Side-chain swaps in a minibinder against a Mop domain-containing protein

The starting design was a 70-residue minibinder that laid two helices against a site made mostly of strands on a Mop domain-containing protein from Nitratifractor sp. All structures and outcomes here came from computational prediction, and no binding was measured.

Starting design: GESIAELEERLARQQARLARAVAEWREERARGEGDPEKLARVQEDMREQHRRYVELRNRLKAAIEEERRQ

Target, possibly one domain of the full protein: MSQIRGTLTNIRHNSMLHLLEFELKGQSVTLLTLELHRTMTLGESYELCVKSTDIALAKDFSGTLSILNQLQATVVSIDCQELLCSVVLDIDGFSVESIILKSSAKVMDLSIGDSVFALIKASEVSIC

The two are predicted to dock like this:
Amino acid sequence: MSQIRGTLTNIRHNSMLHLLEFELKGQSVTLLTLELHRTMTLGESYELCVKSTDIALAKDFSGTLSILNQLQATVVSIDCQELLCSVVLDIDGFSVESIILKSSAKVMDLSIGDSVFALIKASEVSIC
Amino acid sequence: GESIAELEERLARQQARLARAVAEWREERARGEGDPEKLARVQEDMREQHRRYVELRNRLKAAIEEERRQ
């Protein structure tokens, strides 16, 4: 589980869903949840969590994606085992880990220092 | 300046430092009840080791390119 701290900037909801927008230093993160078990205050800072397996990567990509959180990141380290690679990223000064297939890391030709997008569905971000 | 061999040796040592800093960050992140200030310090050290690694790798690439032109 990786952690990013963001400032709450917007709340929208209907009868079933809550859509929360948070600001990091230079980028925004959107969270979608069915339940809010706590009071949220605009302008306050919250810890956001995401599972390492829920962070996908894109390199040299152009186009449009339904995945809403497309965060600019730099590759800090790559540690590959037999089937999986752990890729540590820097996103606006926060360190997060993405776990991907080794074959994917090879196809992407990932290297330390690469600029990538970290792709995270709004429903896979949580407040922790 | 430094020779290609000297830069390669420095890069290998810096890679080991980066790997250790990443391992320390993983350990601190996994503690559950960890110290937020210590996590921040470990994270900053990891970022610094990464910057140094990239700098050395870029210097090595430039030195190799220069040698090929001669």

On the binder's first helix, Leu18 rested against target Val76, Val22 against Ser77, and Trp25 across Val88 and Ser95, while Arg26 and Arg29 reached acidic side chains. On the second helix, Gln43 and Arg47 met the target around Asp90, Gly93 and Ser95. Binder Met46 and His50 gathered around target Val76, and Tyr53 and Arg57 met the loop residue Ile112.

1. The first variant combined V22A, R29H and H50S. Binder Val22 had touched target Ser77, Arg29 had formed a salt bridge with Glu97, and His50 had leaned on Val76 while hydrogen bonding to the Val75 backbone. The variant ranked worse than the starting design, which remained the current lead. It could not be placed reliably on the target. Shortening three interface side chains at once may have removed too much contact in this setting, but no single swap could be blamed.

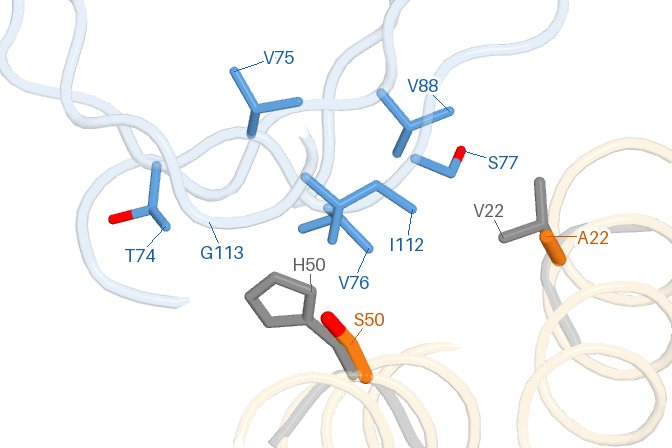
H50S and V22A laid onto the starting pose near target Val75, Val76 and Ser77, with old side chains gray, new ones orange and target residues blue. Throughout, dashed lines are the polar contacts of just the one model drawn; a bond that most other predictions lack is treated as absent in the text.

2. W25L, Q43I and R57Y came next. Binder Trp25 had covered target Val88 and Ser95, while Gln43 and Arg57 had hydrogen bonded to the backbones of Gly93 and Ile112, respectively. This set came out behind in the prediction, with no dependable pose. Leucine offers less surface than tryptophan and an isoleucine side chain cannot hydrogen bond, so both packing and polar contact may have suffered.

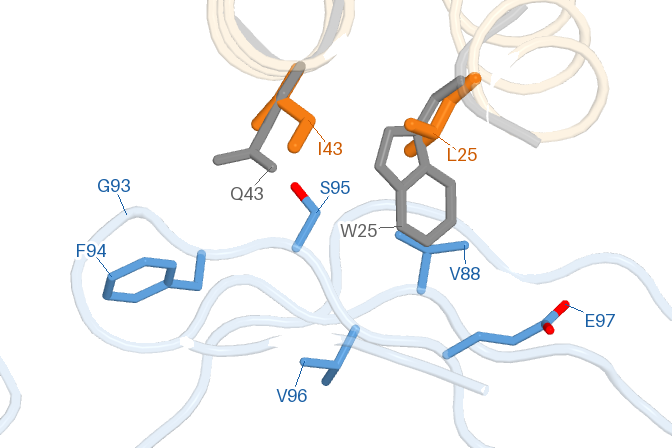
W25L and Q43I overlaid on the starting pose beside target Val88, Gly93 and Ser95.

3. This variant carried V22I, R26A, M46Q and R57H. Binder Arg26 had paired with target Asp79 and Glu97 and hydrogen bonded to Ser86. Val22 had met Ser77, Met46 had lain on Val76 and Val88, and Arg57 had reached the Ile112 backbone. The result ranked worse than the current lead, and its placement was uncertain. Plausible costs included stripping the polar group from position 26 and setting an amide against the target's valines.

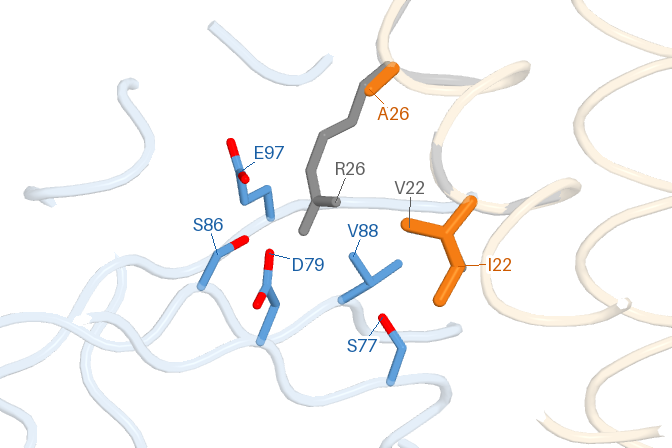
R26A and V22I on the starting pose, with target Ser77, Asp79, Ser86 and Glu97.

4. L18N, V22F, R26K and R29F all fell on the binder's first helix. Leu18 and Val22 had touched target Val76 and Ser77, and the arginines had supplied salt bridges in the Asp79 and Glu97 patch. The prediction put this variant behind and gave it no clear pose. Asparagine may have weakened the nonpolar contact at position 18, or a phenyl ring at 22 may have crowded the strand.

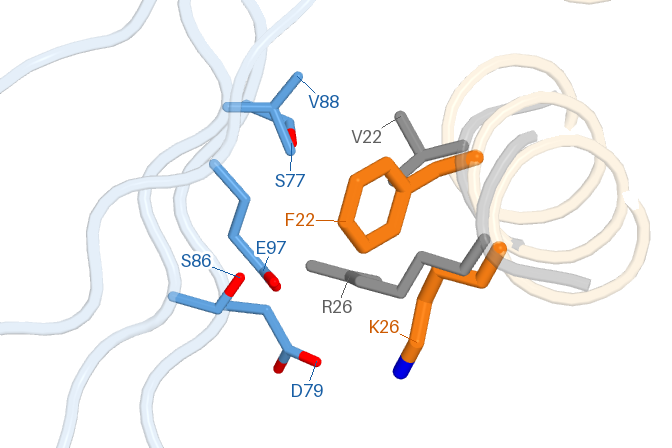
R26K and V22F laid onto the starting pose near target Ser77, Asp79 and Glu97.

5. R29I, Q43F and M46A replaced the binder residues that had met target Glu97, the Gly93 backbone, and Val76 and Val88, in that order. The variant ranked worse, and the starting design was kept. No trustworthy interface emerged. Alanine probably could not cover the valines as methionine had, and phenylalanine lacks glutamine's hydrogen-bonding amide.

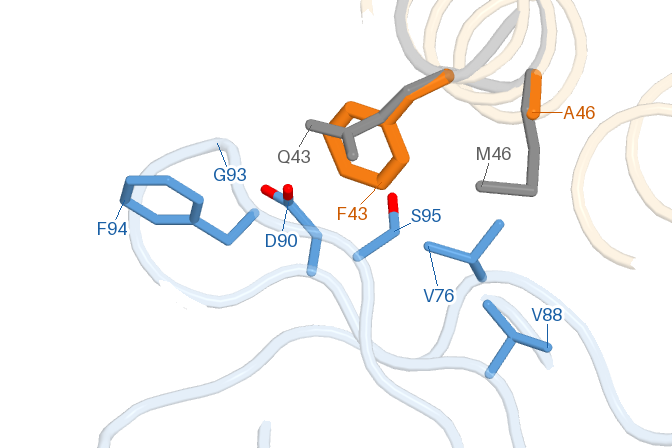
Q43F and M46A superimposed on the starting pose by target Val76, Val88, Gly93 and Ser95.

6. Q15R was combined with R29H and H50S. Binder Gln15 had made no lasting contact, Arg29 had paired with target Glu97, and His50 had met Val76 and the Val75 backbone. This variant came out far ahead in the prediction and became the current lead, with all three swaps carried forward. Ser50 sat against target Val76 and hydrogen bonded to its backbone, His29 touched Gln3, and Arg15 only grazed Ile78. Elsewhere, binder Gln43 moved its backbone hydrogen bond from target Gly93 to Ser95, Arg47 settled against Asp90, Val54 met Ile112, and Arg26 lost its salt bridge to Asp79. The small serine may have let the second helix seat more closely. Yet variant 1 had also carried R29H and H50S, differing only in having Gln15 and Ala22, and the contacts did not readily explain the gap between the two.

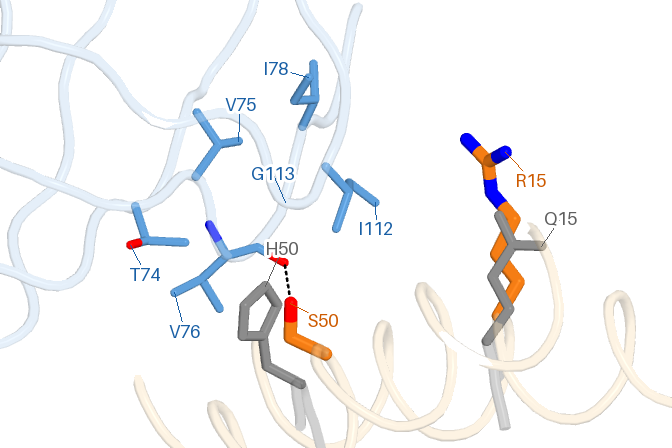
H50S and Q15R with target Val75, Val76 and Ile78.

7. The next swaps were V22A, E27R, R47Y and R52E. In the current lead, binder Val22 only brushed target Ser77 and Val88, and Glu27 and Arg52 had no regular partner on the target. Arg47 formed a salt bridge with Asp90 and a hydrogen bond to the Gly93 backbone. The variant ranked better and, with all four swaps, took over as the current lead. Tyr47 lay against target Val76, Asp90 and Ser95, hydrogen bonding to Asp90 and the Ser95 backbone. Ala22 skimmed Ser77, and positions 27 and 52 still made no steady contact. Binder Leu18 gained contact with target Ile112, Gln43 returned from the Ser95 backbone to that of Gly93, His29 left Gln3, and Arg26 exchanged its Glu97 salt bridge for a hydrogen bond to the Ser86 backbone. A ring tipped with a hydroxyl plausibly suited this partly nonpolar, partly polar patch, although R47Y was never tested alone.

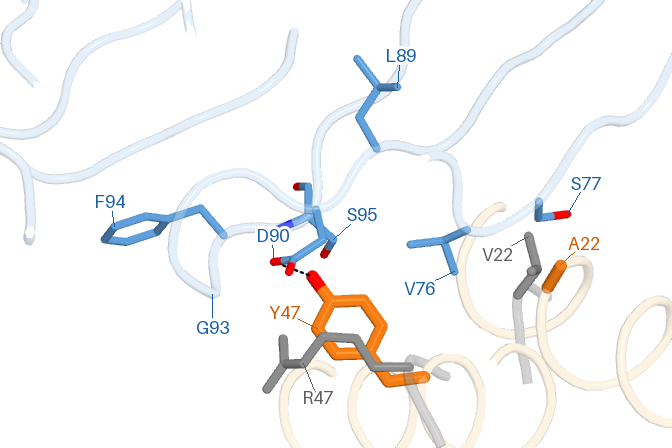
R47Y and V22A with target Val76, Ser77, Asp90 and Ser95.

8. R15I, W25R, R26N and Y47H were made together. Binder Arg15 had no stable contact, but Trp25 had spanned target Val88 and Ser95 through Glu97, Arg26 had held Ser86, and Tyr47 had bridged Val76, Asp90 and Ser95. The variant fell far behind the current lead in the prediction, and its position was unresolved. Exchanging large aromatic rings for a flexible charged chain and a smaller ring probably removed much of the packing across the strands.

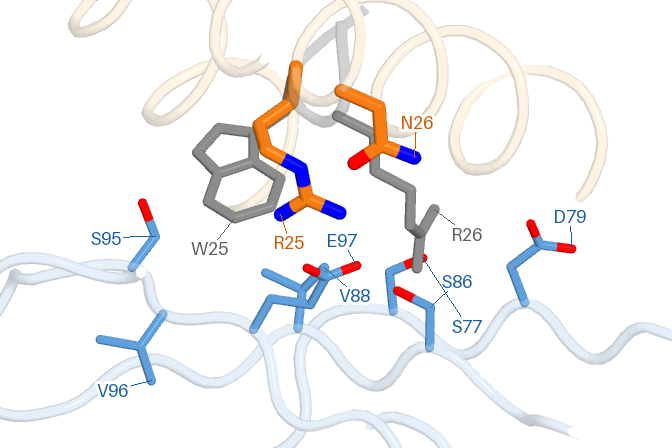
W25R and R26N laid onto the earlier design's pose near target Ser86, Val88, Ser95 and Glu97.

9. In L18F, R26S and R57Y, the outgoing binder residues had touched target Ile112, hydrogen bonded to Ser86, and hydrogen bonded to the Ile112 backbone, respectively. This combination ranked far worse. The binder adopted a different pose, with Phe18 on target Thr74 and Val76, Tyr57 on Val88 and Ser95, and Ser26 lacking a steady partner. Tyr57 thus occupied surface that Trp25 had covered. The arginines' hydrogen bonds, at widely separated points, may have helped fix the earlier orientation.

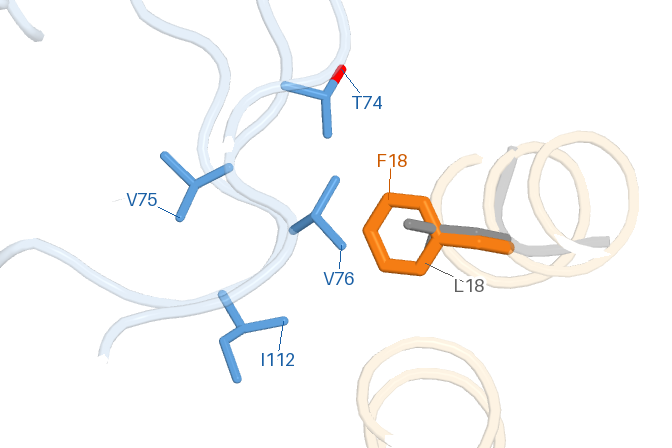
L18F with target Thr74, Val76 and Ile112, with the old binder laid onto the new pose.

10. A22S, M46R and Y47H followed. Binder Ala22 had lightly touched target Ser77, Met46 had covered Val76 and Val88, and Tyr47 had met Val76, Asp90 and Ser95. The prediction placed the variant far behind, without a reliable pose. A charge over the valines was a likely cost, and histidine may have been too short to reproduce tyrosine's hydrogen bonds.

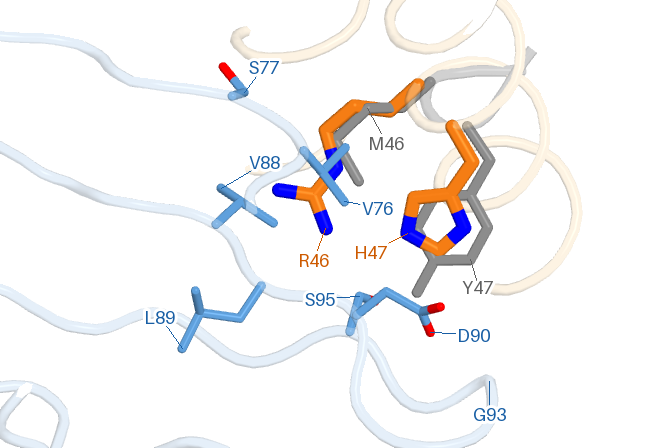
Y47H and M46R on the earlier design's pose, beside target Val76, Val88, Asp90 and Ser95.

11. This variant brought together R26K, H29F, S50G and Y53F. Binder Arg26 had hydrogen bonded to target Ser86 and Ser50 to the Val76 backbone, while His29 had rested on Ser2 and Tyr53 on Ile112. It ranked far worse, and no definite interface was predicted. Glycine removes serine's hydroxyl and tends to loosen a helix, and lysine cannot match arginine's spread of hydrogen-bond donors. Either could have contributed.

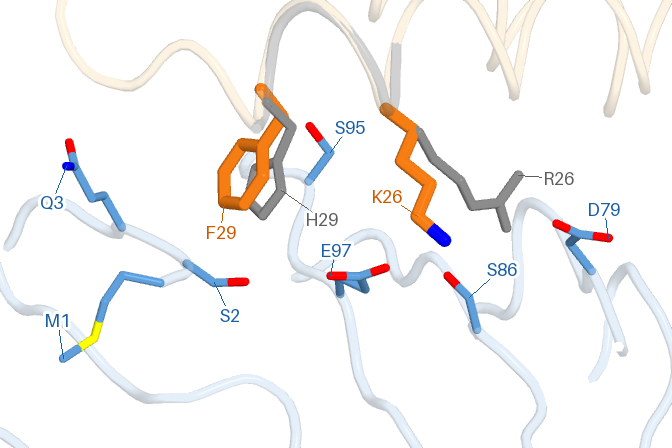
R26K and H29F overlaid on the earlier design's pose near target Ser2, Ser86 and Glu97.

12. A22P, M46Y and Y47F altered the binder's light touch on target Ser77, its cover over Val76 and Val88, and the ring that hydrogen bonded to Asp90 and Ser95. The variant came out far behind in the prediction and found no convincing placement. Phenylalanine lacks tyrosine's hydroxyl, but that loss could not be separated from a proline likely to distort the first helix or from the added bulk at position 46.

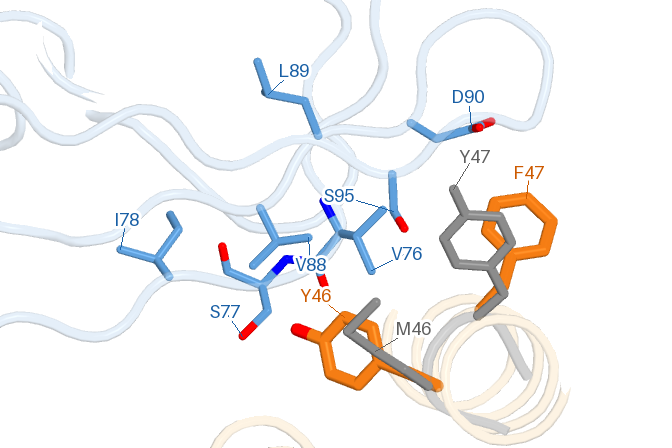
Y47F and M46Y laid onto the earlier design's pose by target Val76, Val88, Asp90 and Ser95.

13. L18Y, A22F, R26L and Y47K replaced binder residues that had met target Ile112, Ser77, Ser86 and the patch around Asp90, respectively. The ranking was far worse than the current lead's, and the pose was uncertain. Lysine restored a positive charge at position 47 but offered no ring, leucine could not make arginine's side-chain hydrogen bonds, and the new aromatics may have crowded the first helix against the target.

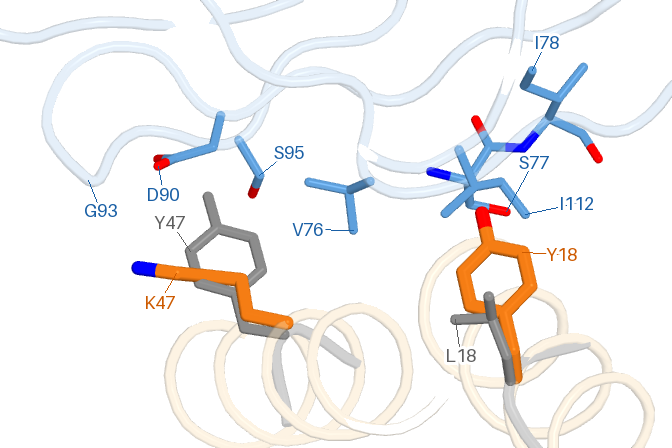
Y47K and L18Y on the earlier design's pose, with target Val76, Asp90, Ser95 and Ile112.

14. R15L accompanied Q43L, M46F and Y47S. Binder Arg15 had no persistent contact, Gln43 had hydrogen bonded to target Ser95 and the Gly93 backbone, and Met46 and Tyr47 had shared Val76 while reaching Val88 and Asp90, respectively. In the prediction this variant finished far behind, with no settled position. Losing the amide at 43 and the ring at 47 probably undid much of the fit around target Ser95.

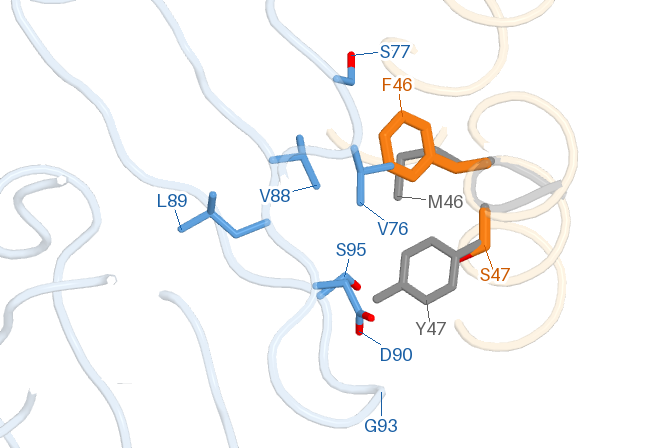
Y47S and M46F superimposed on the earlier design's pose near target Val76, Val88 and Asp90.

15. L18I, A22I and R26M changed the binder's first helix where it had touched target Ile112, skimmed Ser77 and hydrogen bonded to Ser86. The variant ranked far worse and could not be positioned with any certainty, even with the second helix unchanged. Isoleucine branches close to the backbone and may have fitted poorly, while methionine lacks the donors that arginine had offered Ser86.

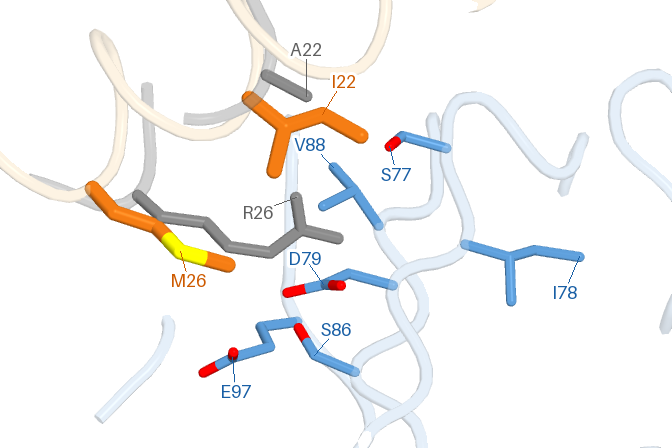
R26M and A22I laid onto the earlier design's pose beside target Ser77, Asp79 and Ser86.

16. W25Y, Q43E, Y47W and Y53F each exchanged a binder residue for a chemical relative. Trp25, Gln43 and Tyr47 had all touched and hydrogen bonded to target Ser95, and Tyr53 had leaned on Ile112. This variant came out far behind in the prediction, with no dependable pose. Ring shape and the placement of polar atoms may have mattered more than aromatic character alone, and glutamate may have been repelled by target Asp90.

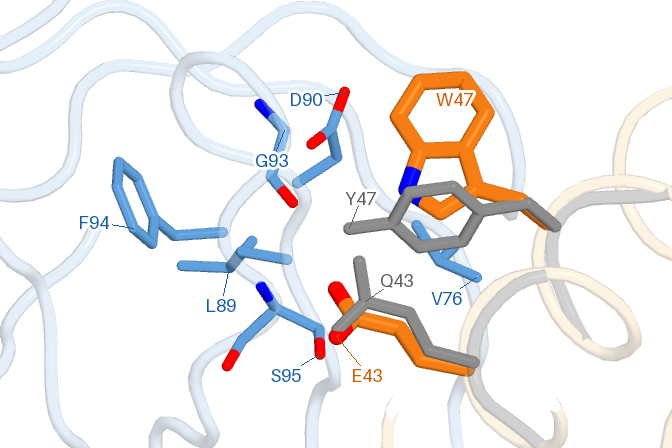
Y47W and Q43E on the earlier design's pose, with target Asp90, Gly93 and Ser95.

The best design overall was variant 7, which ranked far better than the start and carried Q15R, V22A, E27R, R29H, R47Y, H50S and R52E.

Final design: GESIAELEERLARQRARLARAAAEWRREHARGEGDPEKLARVQEDMYEQSREYVELRNRLKAAIEEERRQ

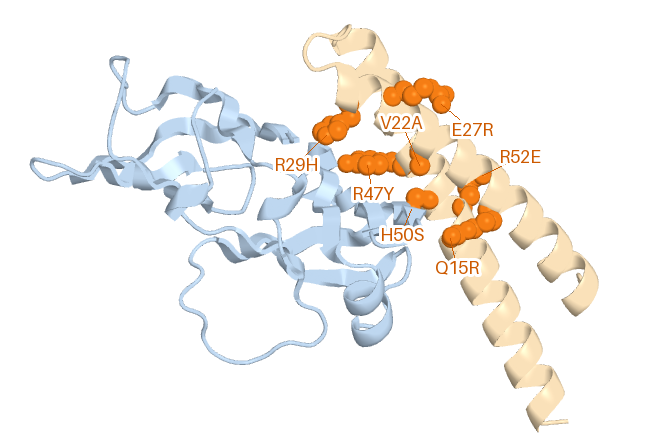
The whole final complex, with the target pale blue, the binder pale orange and the side chains that differ from the start as orange spheres.

The predictions favored a binder that covered target Val76 and Val88 with nonpolar surface and surrounded them with hydrogen bonds, many to backbone atoms. At the center, that meant a broad tryptophan at binder position 25, a flexible nonpolar methionine at 46, and a tyrosine at 47 able to both pack and hydrogen bond. Around these, the favored polar residues were Arg26 for target Ser86, Gln43 for Gly93 and Ser95, and a small Ser50 for the Val76 backbone. Binder Leu18, Tyr53 and Val54 enclosed target Ile112 while Arg57 held its backbone, and His29 rested on Ser2. The starting salt bridges appeared dispensable, since the best design kept none of them.

The predictions disfavored combinations that put bulk or proline at binder position 22, replaced Met46, removed Arg26, Gln43 or Arg57, or altered the rings of Trp25 and Tyr47, even to close relatives. Because every variant carried several swaps, these preferences are inferences from combinations, and the same swap could appear in both a better and a worse design.